Client: My target is the Halobacterial output domain-containing protein from Halobacteriales.

Target sequence: MDDSATVDPTDRETLRGHLERFATPDSVTADADGTLTARFSSSTYVSIDPEGHVRTGMPLHAFDGPAERLHFDHGDGELHVATAEEAISYTFRRP

Starting minibinder: GGEYWSESIRIPKEFYDEVKKSIDIVKKFLEKVDKDGEAYVYVEPEDDKSIIIYFEKYDVEFSEKDIKYIRENGPDKVIKKPQKKLKQ

Consultant: Every structure and outcome here is computed, so the verdicts reflect predictions rather than measured affinities.

Client: The first round mutates the binder with Y4F and D76N. Y4, in a loop, rests on target R93; helical D76 touches target L60 and H61, hydrogen-bonding to the H61 backbone. Is the variant expected to keep, gain or lose binding?

Consultant: It is expected to gain binding, and it becomes the parent. N76 keeps those contacts and also bonds to the target's P59 backbone, while F4 only grazes the target's tail. An amide can donate hydrogen bonds where a carboxylate cannot, which may help, though neither mutation is tested alone.

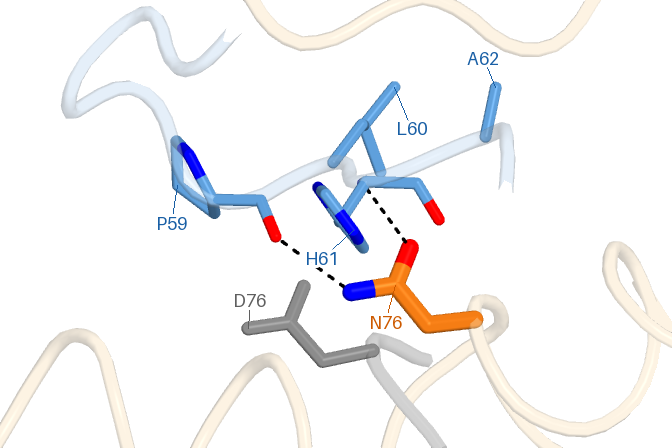
D76N beside target P59, L60, H61 and A62, with the old side chain gray, the new one orange and target residues blue. Dashes in these pictures mark polar contacts in a single prediction; some don't hold up in repeat predictions, and the text doesn't count them.

Client: Give me a call on I11N, E61D and P82L: keep, cut, or indifferent? Strand residue I11 and helix residue P82 lean on target I88, and the binder's loop residue E61 hydrogen-bonds to target S41, S42 and S43.

Consultant: Cut; predicted binding worsens sharply, and no reliable complex emerges. Asparagine may suit the greasy I88 poorly, and the shorter aspartate may fall short of the serines.

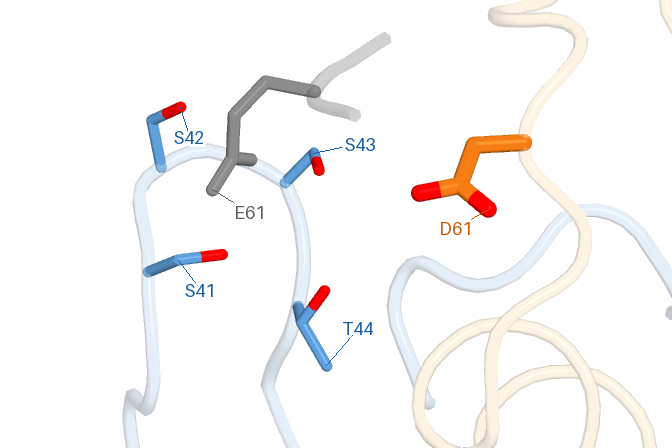
E61D near target S41 to T44, with the variant laid onto the parent's pose.

Client: What do R10H, P12F and K57L do to the modelled strength of the complex? R10 pairs backbones with target S89, P12 touches target A87, and K57 hydrogen-bonds to target S43 and T44 while touching M58.

Consultant: They are predicted to weaken it greatly. H10 stays paired, F12 spreads over target E85, A87 and I88, and L57 meets target M58 to L60, but the binder shifts. Leucine cannot replace lysine's hydrogen bonds, which may be part of the cost.

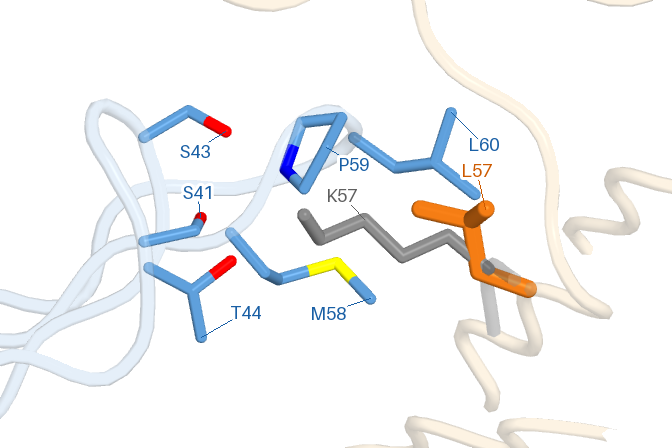
K57L among target S43, T44, M58, P59 and L60.

Client: Is the E7P, I9V, F55I variant worth synthesizing if my goal is tighter predicted binding? All three are strand positions. E7 hydrogen-bonds to target Y90 and the L60 backbone, I9 touches target L60, A62 and Y90, and F55 covers target P59 and L60.

Consultant: No, it is predicted to bind far worse, and its modelled placement is unreliable. Proline removes the bonding side chain and can distort a strand, while the other mutations shrink hydrophobic groups around target L60.

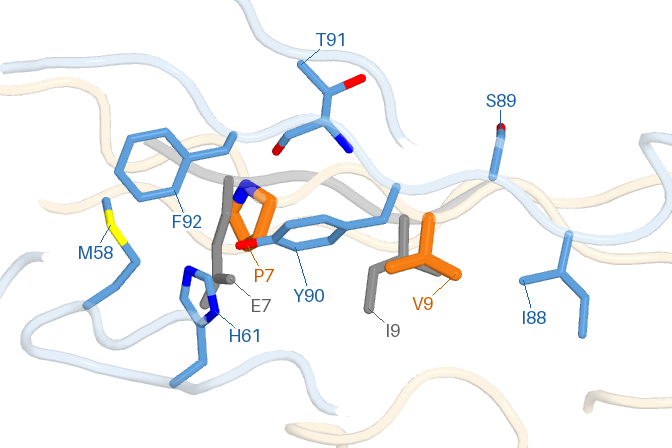
E7P and I9V with target M58, H61 and I88 to F92.

Client: Consider W5F and S63D. W5, on the first strand, contacts target F40, T44, F92, R94 and P95; loop residue S63 has no lasting partner. Do they raise, lower, or preserve computed binding?

Consultant: They lower it, by prediction. The pose moves, with F5 against target T44, M58, P59 and P95, and binder E7 loses its bond to the target's L60 backbone. D63 stays off the interface. These contacts do not show which mutation is responsible.

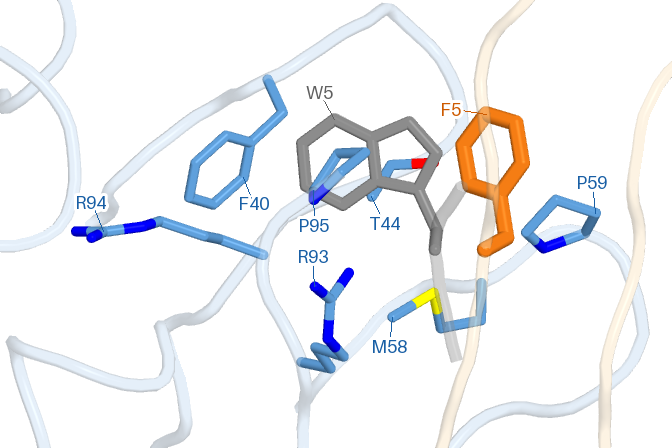
W5F amid target F40, T44, M58, P59 and P95.

Client: True or false: I11F, V60A and R71K are predicted to make a weaker binder. I11 touches target I88, the binder's loop residue V60 grazes target S43, and helical R71 hydrogen-bonds to the target backbone at M58 and P59.

Consultant: True, it is expected to be much weaker. F11 still meets target I88, but A60 and K71 lose steady contact and the pose shifts. Lysine may lack the reach and bonding geometry that arginine offers backbone carbonyls.

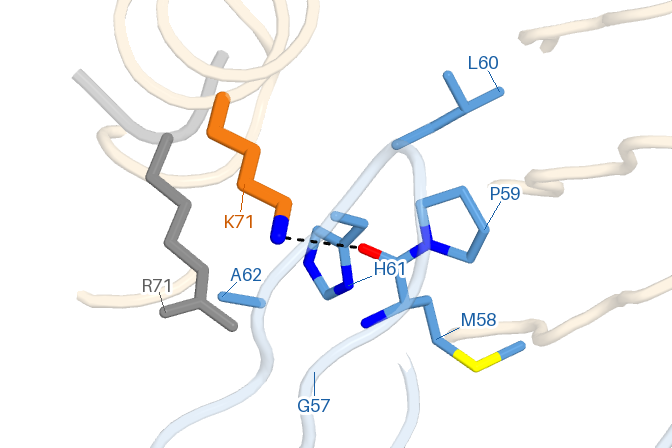
R71K beside target G57 to A62.

Client: Now W5F, E7N and D48E. W5 has its contacts around target F40 and F92; E7 touches target M58, L60 and Y90, bonding to the last two; loop residue D48 has no steady partner. Is binding expected to be kept, gained or lost?

Consultant: A gain is predicted, and this is the new parent. In a shifted pose, N7 hydrogen-bonds to target Y90 and the H61 backbone, F5 lies on target T44, M58, P59 and P95, and E48 stays clear. Since W5F also appeared in a losing round, the compact, neutral N7 is a plausible contributor, though nothing isolates it.

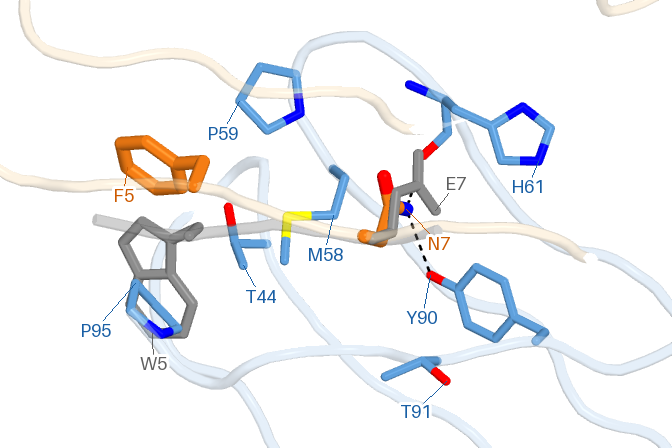
E7N and W5F with target T44, M58, P59, H61, Y90 and P95.

Client: Your call on S6F and Q83A? S6 pairs backbones with target R93 and rests against it; helical Q83 only brushes target F63, D64 and I88.

Consultant: Cut; modelled binding falls steeply. F6 keeps the pairing and A83 skims target D64 and G65, so the local contacts explain little. Binder N7 does lose its bond to the target's H61 backbone, which may matter.

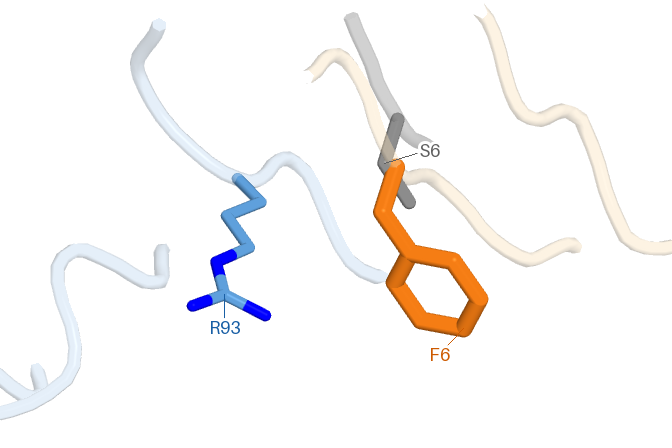
S6F next to target R93.

Client: How do S6M and N7W affect the complex? S6 pairs with target R93, while N7 sits among target M58, H61 and Y90, bonding to the latter two.

Consultant: They should weaken it greatly, according to the prediction. M6 stays paired, but W7 touches target M58, H61 and F92 without asparagine's hydrogen bonds. Binder F5 also leaves target T44, M58 and P59, suggesting that the large ring crowds its neighbour out.

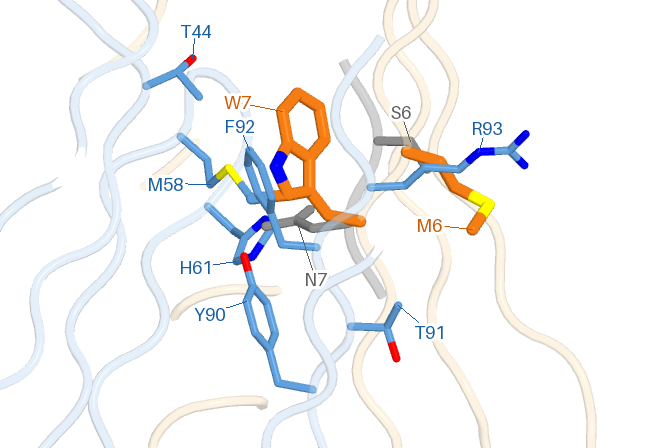
N7W and S6M with target T44, M58, H61 and Y90 to R93.

Client: Would F62G with L86I be worth making? The binder's loop residue F62 lies on target L60, and L86, in the last helix, nestles among target P66, T83, E85 and I88.

Consultant: No, it is expected to bind much worse. Neither new residue holds a steady contact, the pose changes, and binder I11 unpairs from target A87. Glycine has no side chain to cover L60, and isoleucine's branching near the backbone may fit leucine's niche poorly.

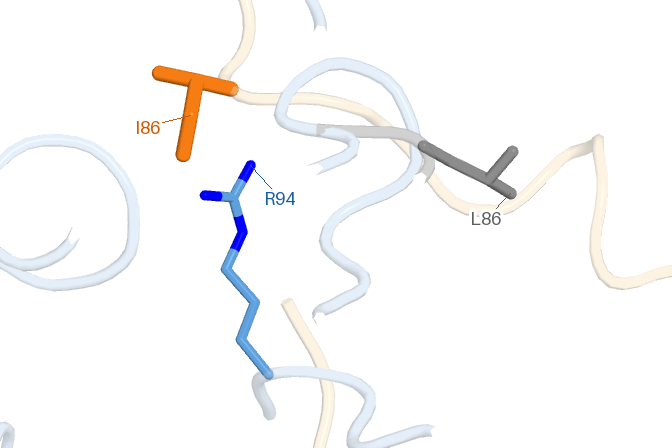
L86I near target R94, with the old binder laid onto the new pose.

Client: Consider S6T and R71Y, where S6 pairs with target R93 and R71 bonds to the target's M58 backbone. Is modelled binding raised, lowered or preserved?

Consultant: Lowered, in the prediction. Y71 bonds to the target backbone at M58 and H61 and touches L60 to A62. However, T6 merely grazes target R93, whose backbone bonds to binder N7 instead. The strand pairing may have slipped, outweighing tyrosine's added contacts.

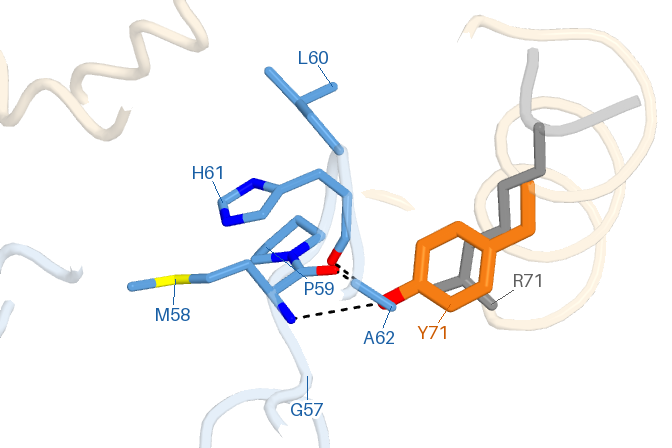
R71Y alongside target G57 to A62.

Client: True or false: N7K with E56A weakens computed binding. N7 bonds to target H61 and Y90, and E56, on the third strand, has only slight contact with target L60.

Consultant: True, the predicted loss is large, with no trustworthy arrangement of the two chains. A long, charged lysine probably cannot reproduce asparagine's bonds, although E56A may contribute too.

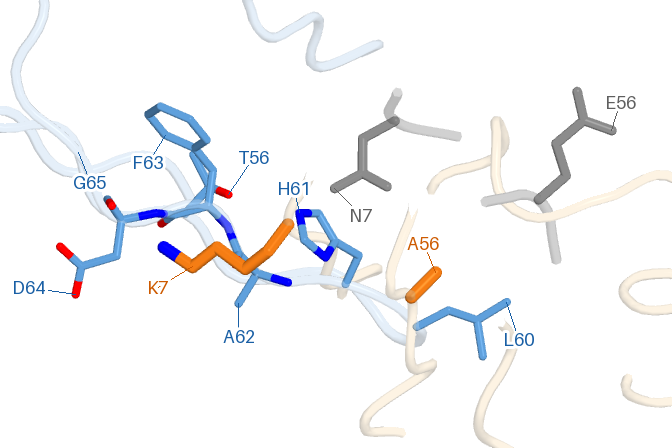
N7K and E56A near target T56 and L60 to G65, with the variant laid onto the parent's pose.

Client: Are E56L, I79Q and P82Y expected to keep, gain or lose binding? E56 skims target L60, while I79 and P82, in the last helix, rest on target H61 and I88 respectively.

Consultant: They are expected to lose a great deal; the binder cannot be placed with confidence. Glutamine makes a nonpolar contact polar, and tyrosine may be too large for proline's space, but the cause remains uncertain.

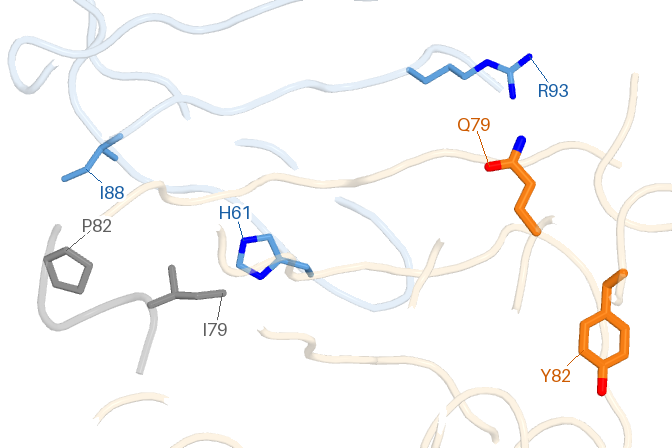
I79Q and P82Y with target H61, I88 and R93, the variant laid onto the parent's pose.

Client: Keep, cut or indifferent on N7H, K49W and E56D? N7 bonds to target H61 and Y90, loop residue K49 brushes target E86 and A87, and E56 brushes target L60.

Consultant: Cut; computed binding is far worse. W49 and D56 remain marginal. H7 touches target M58, H61, Y90 and F92 without hydrogen-bonding, and binder F5 leaves target M58 and P59. The resemblance to N7W suggests that rings fit poorly here.

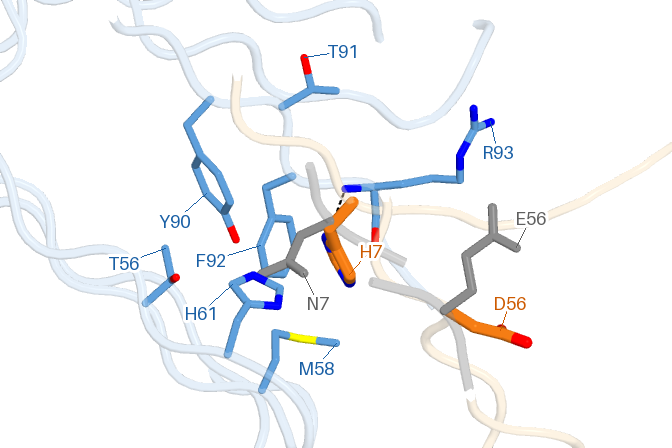
N7H and E56D with target T56, M58, H61 and Y90 to R93.

Client: What do S50D and F55Y do to the complex? Both are on the third strand, with S50 grazing target A87 and F55 covering target L60 and H61.

Consultant: They weaken it in the model. Y55 keeps the same partners, but D50 has no steady contact, and binder R10 and N7 lose their bonds to the target's E86 and H61 backbones. Added negative charge near the acidic E86 could be unfavorable, as could the hydroxyl beside L60.

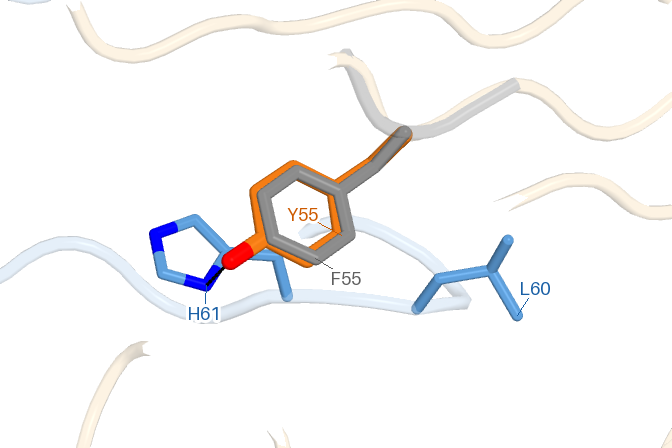
F55Y against target L60 and H61.

Client: Is the Y40F, K49E, N76A variant worth synthesizing? Y40, on the second strand, grazes target L60, K49 grazes target E86 and A87, and N76 hydrogen-bonds to target H61.

Consultant: No, it is predicted to bind worse. F40 stays peripheral, E49 loses contact, and A76 only skims target H61 and A62. Alanine cannot supply the side-chain hydrogen bond, and target E86 may repel the new glutamate.

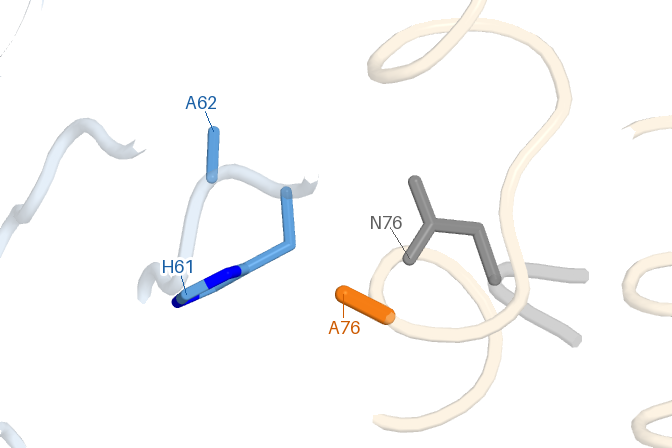
N76A beside target H61 and A62.

Client: Consider R10K, P12K and L86Y. R10 pairs with target S89, bonds additionally to S89 and the E86 backbone, and touches A87. P12 touches target A87, and L86 sits among target P66, T83, E85 and I88. Is binding expected to rise, fall or hold?

Consultant: Predicted binding is lowered. K10 retains only the backbone pairing, K12 still meets target A87, and Y86 loses steady contact. As in the L86I round, binder I11 unpairs from target A87, suggesting that leucine helps secure this end.

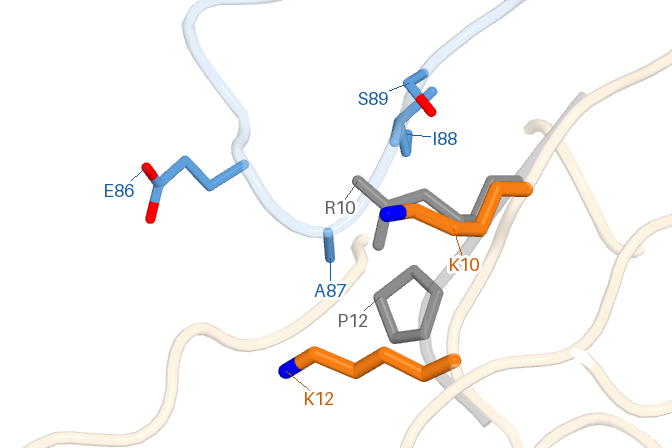
R10K and P12K along target E86 to S89.

Client: Which design comes out best overall?

Consultant: The round-seven parent, carrying Y4F, W5F, E7N, D48E and D76N. Its modelled interface is confident, and it is predicted to bind far better than the starting design.

Its sequence: GGEFFSNSIRIPKEFYDEVKKSIDIVKKFLEKVDKDGEAYVYVEPEDEKSIIIYFEKYDVEFSEKDIKYIRENGPNKVIKKPQKKLKQ

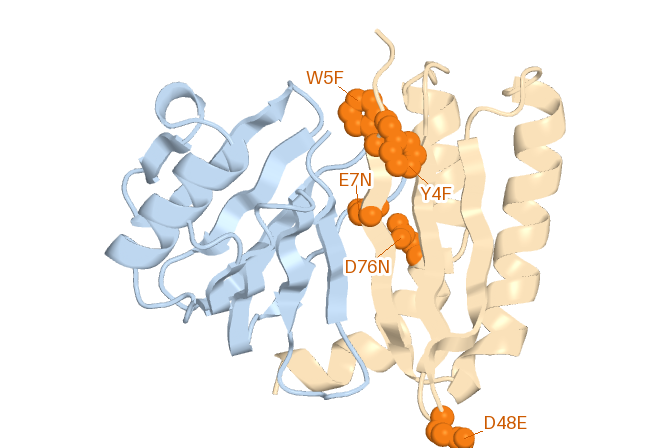
The final complex, with the target pale blue, the binder pale orange and side chains that differ from the start as orange spheres.

Client: What does this target want from a binder?

Consultant: The predictions favor a paired strand, with binder S6, S8, R10 and I11 bonding backbone to backbone with target R93, T91, S89 and A87. Along it, they favor serine at 6, a compact amide at 7 bridging target H61 and Y90, and arginine at 10 reaching target E86.

They also favor nonpolar cover: binder F5 on target M58, P59 and P95; I9 on target F63; F55, F62 and I79 around target L60 and H61; and P82 and L86 at target I88. Binder R71 and N76 add hydrogen bonds to target M58 and H61.

They disfavor rings or lysine at binder position 7, larger residues at 6, replacing L86, stripping side chains from around target L60, and new acids near target E86. Because mutations always came in groups, each single-position preference remains an inference.